Client: The target is leucyl/phenylalanyl-tRNA--protein transferase from Bacteroidota.

Target sequence: MPIYQLDSQSMWFPTPDLWEPDEGIVAVGGDLSPKRLEAAYDQGIFPWNEPESDLLWWCPLERMVLRPKEVHISKSSRNLINQQRFQISFNKDFDAVIEACKEVNRPGQEGTWITDEHIASFKQLHREGRAFSVEAWQDEQLVGGLYGLSTGACFSGESMFSKQSNAGKICFIELCKRLDFWGIHLIDCQIYNSYLASLGAYRISRESFLKALDFCRSEHPDWEEIFS

Starting minibinder: MIARIIKLDDGKRYLVLFDAEKQTFRLNRARNIDGHTPYGKSIFNLSMKELKRIWRKDPLLKEVMEHLKRKHLKLYEKIMEAMEQ

The predicted pose of the binder on its target:
Amino acid sequence: MPIYQLDSQSMWFPTPDLWEPDEGIVAVGGDLSPKRLEAAYDQGIFPWNEPESDLLWWCPLERMVLRPKEVHISKSSRNLINQQRFQISFNKDFDAVIEACKEVNRPGQEGTWITDEHIASFKQLHREGRAFSVEAWQDEQLVGGLYGLSTGACFSGESMFSKQSNAGKICFIELCKRLDFWGIHLIDCQIYNSYLASLGAYRISRESFLKALDFCRSEHPDWEEIFS
Amino acid sequence: MIARIIKLDDGKRYLVLFDAEKQTFRLNRARNIDGHTPYGKSIFNLSMKELKRIWRKDPLLKEVMEHLKRKHLKLYEKIMEAMEQ
Repeated sequence: MPIYQLDSQSMWFPTPDLWEPDEGIVAVGGDLSPKRLEAAYDQGIFPWNEPESDLLWWCPLERMVLRPKEVHISKSSRNLINQQRFQISFNKDFDAVIEACKEVNRPGQEGTWITDEHIASFKQLHREGRAFSVEAWQDEQLVGGLYGLSTGACFSGESMFSKQSNAGKICFIELCKRLDFWGIHLIDCQIYNSYLASLGAYRISRESFLKALDFCRSEHPDWEEIFS
Repeated sequence: MIARIIKLDDGKRYLVLFDAEKQTFRLNRARNIDGHTPYGKSIFNLSMKELKRIWRKDPLLKEVMEHLKRKHLKLYEKIMEAMEQ
């Protein structure tokens, strides 16, 4: 019941029947090419590794998820939204958002996994209509944002940044409102994060996540329209 | 988590897994099954304190650590630093 070394020539990942029941790492190696990333996320697998590591591919034993309808909106967040403190846009500047996620999060090593390869591949996924961004503007400056990718009716959130207090949080809340309106009911948050837990995210078993994702994969929402 | 695929002098491949947050060191040996290279259950799954106590005494762990020192110096240094904390 192994961690599989990936082949350089194919986009193959081990299916769940091959995974170790008490192991969250399912594969090692491969690359971050757009096609391999698509193959991974289609199976609920995501890449994450520290700079000194070979590439690791995860499907954790517990998955952090959020239902857009269940996002917690504090009184202070509601006030910021009602005041229109930030101007929120969707897909306006994906490149600026992903670059900012790398730069703003680099202190404290939260952005060290966002390599130039990751950025290049996600920019290509964005051009192909698979990756999307949310932007927060203040005085025409980008002050917060997030990006992620779709797998059927699931949105996998990749990274978020704030240059102004709460800018990233407001992006996330507005994303949840938009996704709920369009009938998207699953956000993949990957691993436990106390900040996302405070926003209503929670852990489910790997088995439950894969079942939910399988259902999501059978649906074909118009993500381009959702993020327009 | 930092992982490295290594090949030792016995010709066998191993997967080294170091988790600085959990303070654990794992070593898995490669198997060759149906054209794939699986790394099975850990041969070693150690806390940093356990690794510190035994690695110089266990022939396999000693060879692994010496290999890391030669080929993956930054990982070796992170593991050594973690054992001293």

Consultant: The complexes are models, and every binding outcome is a prediction drawn from them, not a measurement.

Client: What happens with the binder edit T37I?

Consultant: T37, in the binder's fourth strand, lies against target Q5 and forms a backbone-to-backbone hydrogen bond with it. Computed binding stays about the same. Isoleucine keeps both interactions, although binder R13 loses its hydrogen bond to Q5. Either branched side chain probably suits this strand. The starting sequence remains the working design.

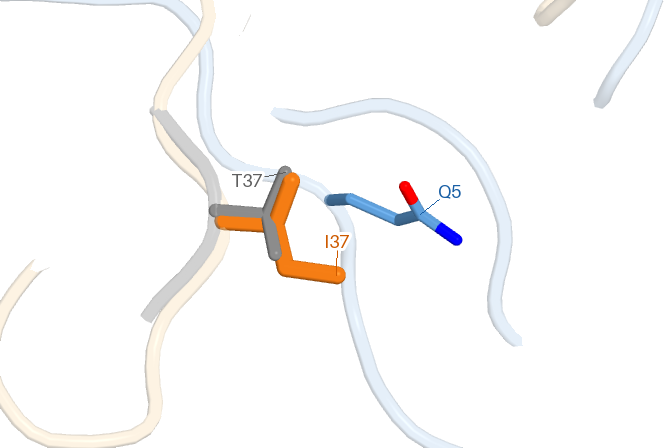
T37I beside target Q5, with the old side chain in gray, the new one in orange and the target in blue. Throughout, dashed lines are the polar contacts of just the one model drawn; the description keeps to bonds found in a majority of the models.

Client: What about P38N, next door?

Consultant: Binder P38 rests against target P2 and Y4. This variant is predicted to bind better and becomes the working design. Asparagine touches the same two residues, so the explanation may lie in the backbone. Proline fits poorly in many strands, and replacing it could ease the pairing of its neighbors with the target.

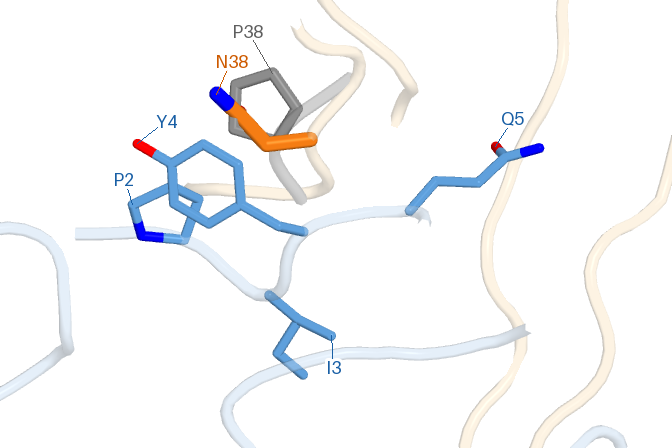
P38N with target P2, I3, Y4 and Q5.

Client: How does G40V fare?

Consultant: G40 sits in the binder loop just past that strand and only grazes target P2. Computed binding goes down sharply, so glycine stays. Valine also makes just a glancing contact with P2, which leaves the loss unexplained by contacts. The loop may need a backbone shape that glycine adopts easily and valine does not.

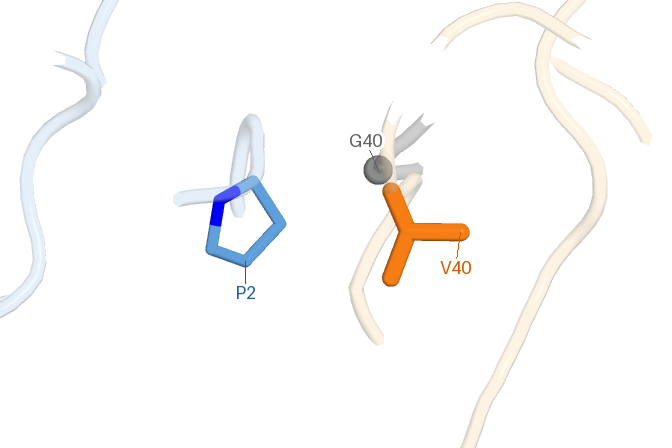
G40V near target P2.

Client: And R13F, in the binder's second strand?

Consultant: In the working design, R13 has only marginal contact with target Q5. There is little change in computed binding, and the edit is not kept. Phenylalanine finds no lasting partner on the target, suggesting that this position contributes little to the interface.

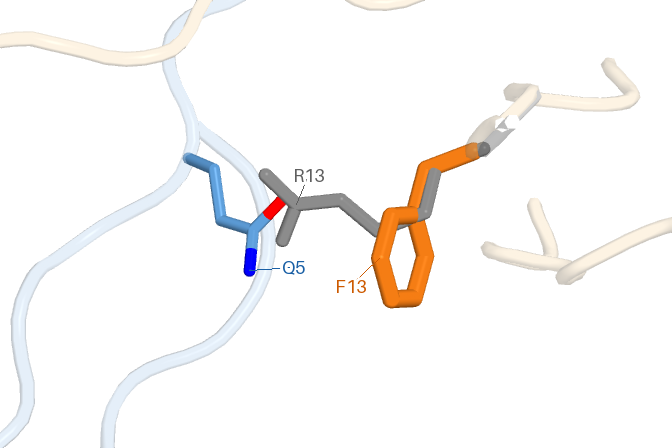
R13F near target Q5.

Client: What does R31L do?

Consultant: R31, in the binder's third strand, just brushes target P2. The variant is predicted to bind about as well as the working design, which stays as it is. Leucine makes no consistent target contact, while binder R4 gains close contact with target D54. The charge at position 31 appears dispensable.

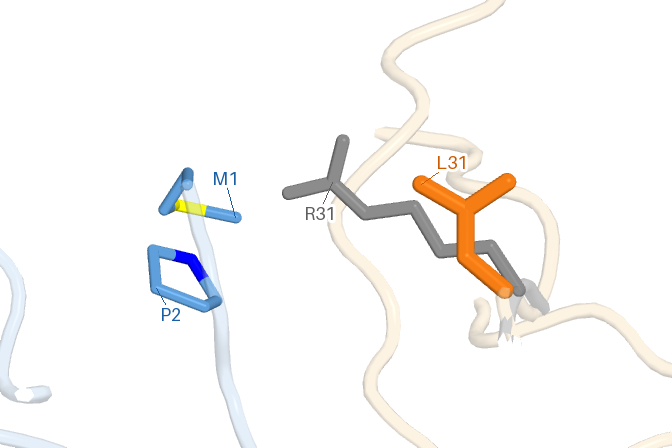
R31L with target M1 and P2.

Client: Suppose the edit is R4Y.

Consultant: R4, in the binder's first strand, forms a salt bridge with target D54 and a hydrogen bond to the backbone of target E52. With tyrosine, the design is predicted to bind worse, so arginine stays.

Tyrosine keeps the hydrogen bond and lies against target E52 and S53, but the salt bridge is gone. Elsewhere, binder K78 loses contact with E52, and binder M1 changes how it hydrogen-bonds to target E50. The added surface contact probably cannot replace a positive charge beside this acidic loop.

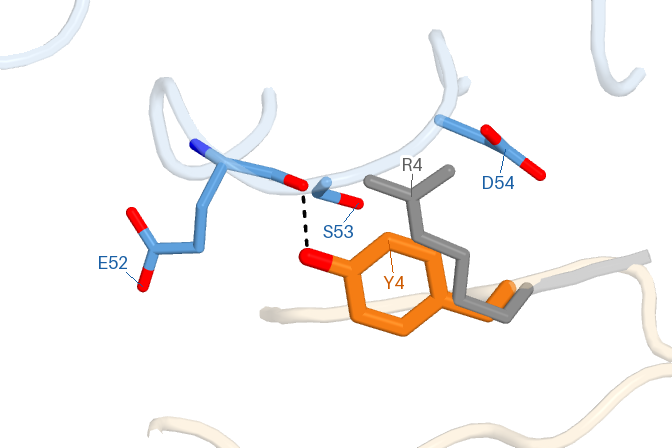
R4Y with target E52, S53 and D54.

Client: How about Y39K?

Consultant: Binder Y39 pairs its backbone with target I3, hydrogen-bonds to target Q5, and nestles against Q5 and V28. Computed binding goes down a long way, and the edit is dropped. Lysine holds no stable target contact. Binder T37 also loses its backbone bond and contact with Q5, and binder N38 loses target Y4. The tyrosine seems to anchor this whole stretch of strand.

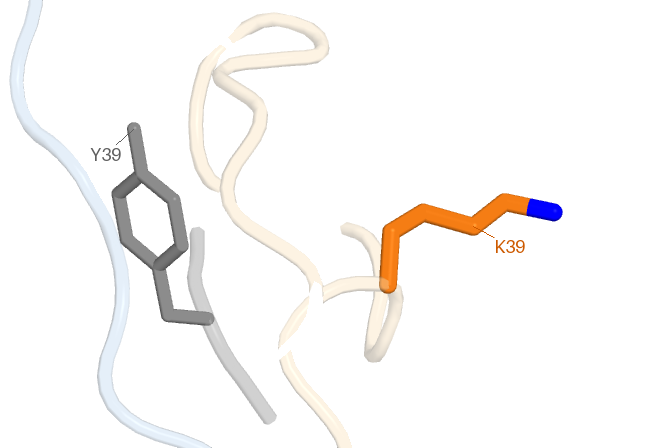
Y39K, with the old binder laid onto the new pose and no target residue close enough to draw.

Client: What comes of L15T?

Consultant: L15 reaches from the binder's second strand to target I3. This variant is predicted to bind worse, so leucine is retained. Threonine has no dependable contact with the target, though binder R4 gains some with target D54. A shorter, more polar side chain probably leaves the hydrophobic I3 less well covered.

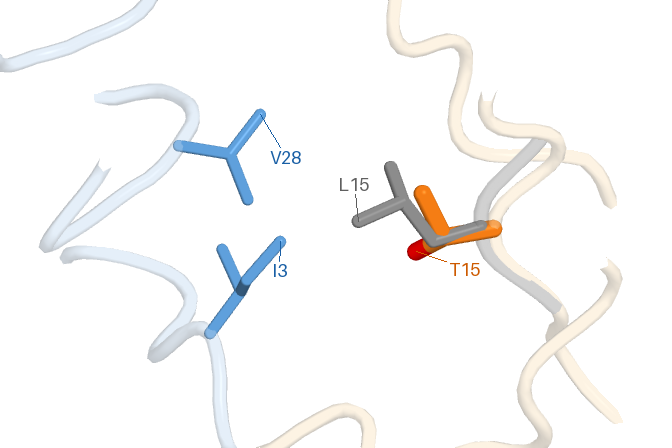
L15T with target I3 and V28.

Client: Back at binder position 4, what about R4M?

Consultant: The arginine again starts with its salt bridge to target D54 and its bond to the target E52 backbone. Computed binding goes down, and the edit is left out. Methionine scarcely reaches either residue, and binder M1 loses a hydrogen bond to target E50. Both uncharged replacements give up the salt bridge, which supports the idea that charge matters here.

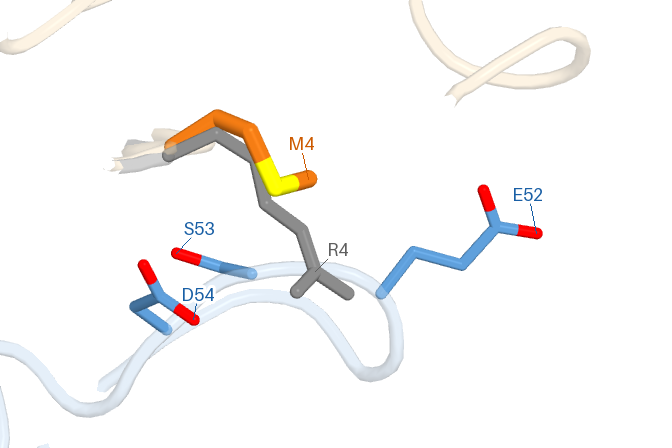
R4M with target E52, S53 and D54.

Client: What is the effect of M1L?

Consultant: Binder M1 lies on a hydrophobic patch formed by target I25, L56 and W58, and its backbone hydrogen-bonds to target E50. Computed binding is essentially level, so the working design keeps methionine. Leucine retains I25 and the E50 bond but loses L56 and W58, while binder R4 adds contact with target D54. Partial coverage by a hydrophobic side chain may be enough.

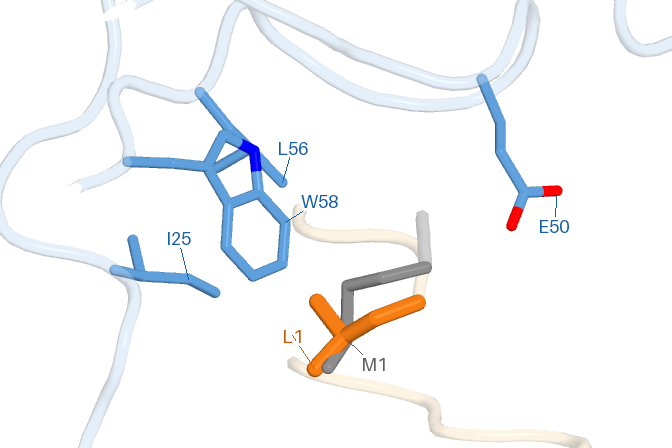
M1L with target I25, E50, L56 and W58.

Client: And K78W?

Consultant: K78, in the binder's third helix, leans against target E52. The tryptophan variant is predicted to bind worse and is set aside. It still touches E52, but binder I2 no longer does. The bulky ring may disturb that neighboring contact, and it removes a positive charge that probably suits the acidic loop.

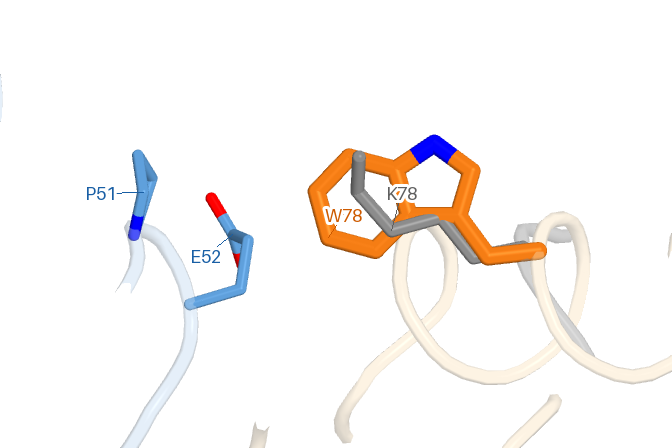
K78W with target P51 and E52.

Client: How does A3G turn out?

Consultant: Binder A3, in the first strand, uses its backbone to hydrogen-bond with target S53 and D54, and also touches target L56. Computed binding goes up, so A3G joins P38N in the working design.

Glycine gives up L56 but keeps both bonds. Binder M1 gains a backbone-to-backbone hydrogen bond with target E50, and binder R4 gains close contact with D54. Removing the methyl group may give this segment the room or flexibility to settle against the target loop.

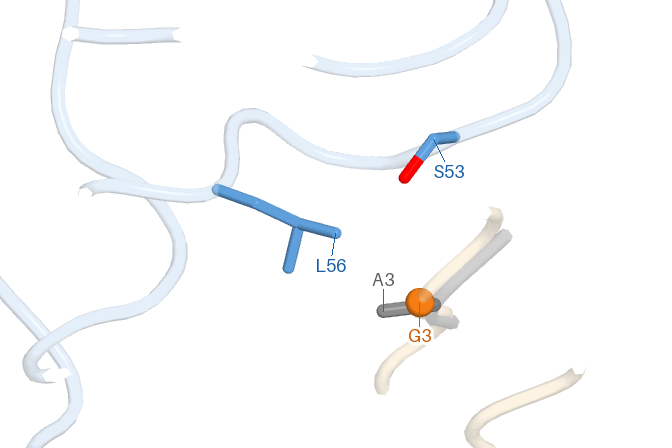
A3G with target S53 and L56.

Client: What happens with M1K?

Consultant: Binder M1 now covers target I25, L56 and W58 with its reinforced backbone bonding to target E50. The variant is predicted to bind far worse, and methionine stays.

Lysine forms a salt bridge with target E23 and still touches I25 and W58, but the L56 contact and the E50 bonds disappear. Binder R26 also gains a salt bridge, with target E20. Since leucine is tolerated without L56, the likelier costs are the lost backbone bonds and a charge placed on a hydrophobic patch. New salt bridges alone do not guarantee better predicted binding.

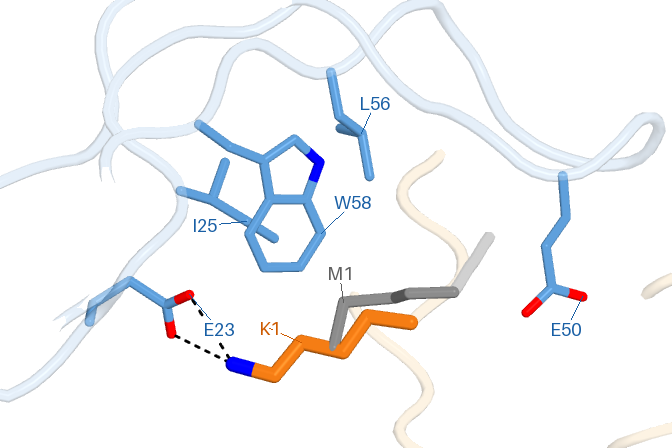
M1K with target E23, I25, E50, L56 and W58.

Client: What about L51F?

Consultant: L51 belongs to the binder's first helix and has no persistent contact with the target. Computed binding hardly moves, and the edit is not carried forward. Phenylalanine likewise stays off the target, although binder L17 picks up contact with target I25. Position 51 is probably too remote to matter much.

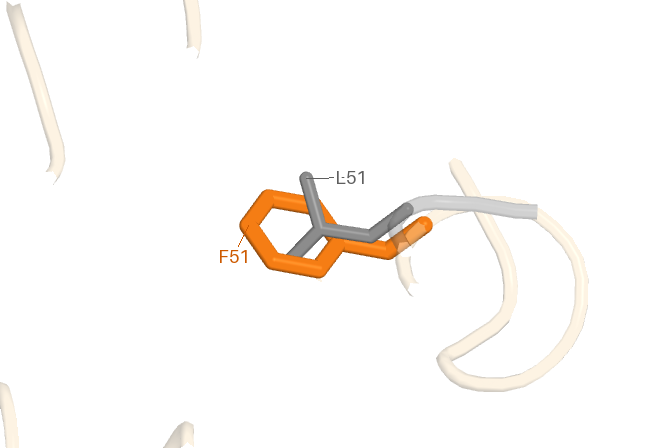
L51F, with no target residue close enough to draw.

Client: What does N38A do?

Consultant: Binder N38 sits against target P2 and Y4. With alanine, the design is predicted to bind better, and the working design takes this edit while keeping A3G. Alanine preserves both contacts, and binder I33 now reaches P2 as well. The asparagine's amide thus appears unnecessary. Both replacements remove proline's backbone restriction, and the smaller one may also let the surfaces fit more closely.

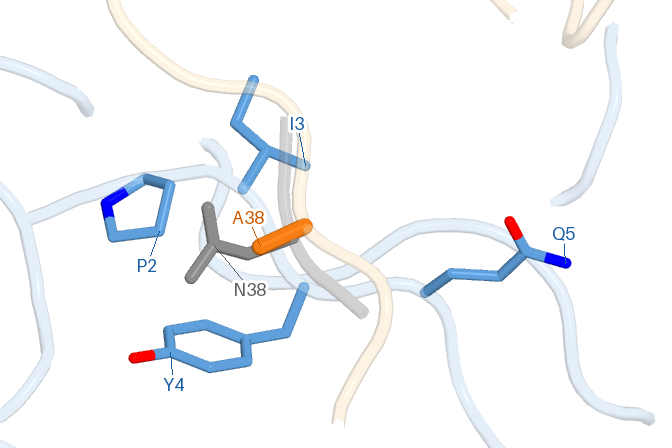
N38A with target P2, I3, Y4 and Q5.

Client: And Y39V?

Consultant: Binder Y39 still has its backbone pairing with target I3, its hydrogen bond to target Q5, and its contacts with Q5 and V28. Computed binding goes down steeply, so tyrosine is kept.

Valine preserves the backbone bond and touches I3, but loses Q5 and V28. Contacts also lapse between binder M1 and target I25, binder R4 and target D54, and binder I33 and target P2. Taken with Y39K, this suggests that the site needs tyrosine's ring, its hydroxyl or both, and that backbone pairing is not enough.

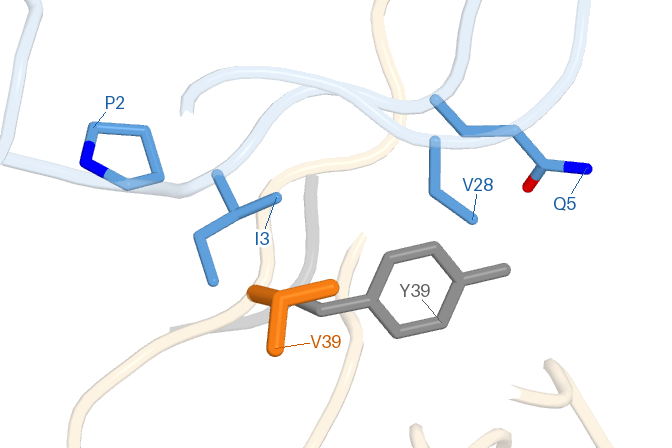
Y39V with target P2, I3, Q5 and V28.

Client: Which design comes out best overall?

Consultant: The one carrying A3G/P38A, with position 38 reached by way of asparagine. It is predicted to bind far better than the starting design, and its interface is modeled with confidence.

Final sequence: MIGRIIKLDDGKRYLVLFDAEKQTFRLNRARNIDGHTAYGKSIFNLSMKELKRIWRKDPLLKEVMEHLKRKHLKLYEKIMEAMEQ

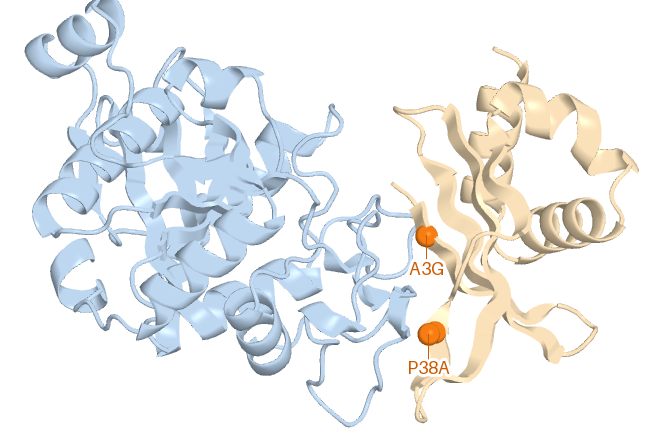
The final complex, with the target in pale blue, the binder in pale orange and the A3G/P38A changes as orange spheres.

Client: So what does this target want from a binder?

Consultant: The predictions favor two binder strands held by backbone hydrogen bonds. In one, positions 37 to 39 pair with the target strand from I3 to Q5. Tyrosine is strongly preferred at 39 over lysine or valine. At 38, small alanine does better than asparagine, which does better than proline, while 37 accepts threonine or isoleucine. Glycine is favored at 40, and a hydrophobic side chain long enough to reach target I3 at 15.

In the other, the binder's N-terminal segment follows the acidic target loop from E50 to D54. Here the predictions favor glycine at 3 and arginine at 4, with lysine nearby at 78. Position 1 suits methionine or leucine, facing the hydrophobic patch around target I25.

Edits at binder positions 13, 31 and 51, which have little or no target contact, leave computed binding about level. What the predictions disfavor is lysine at 1, uncharged replacements at 4, a short polar residue at 15, valine at 40, tryptophan at 78, and giving up the tyrosine at 39.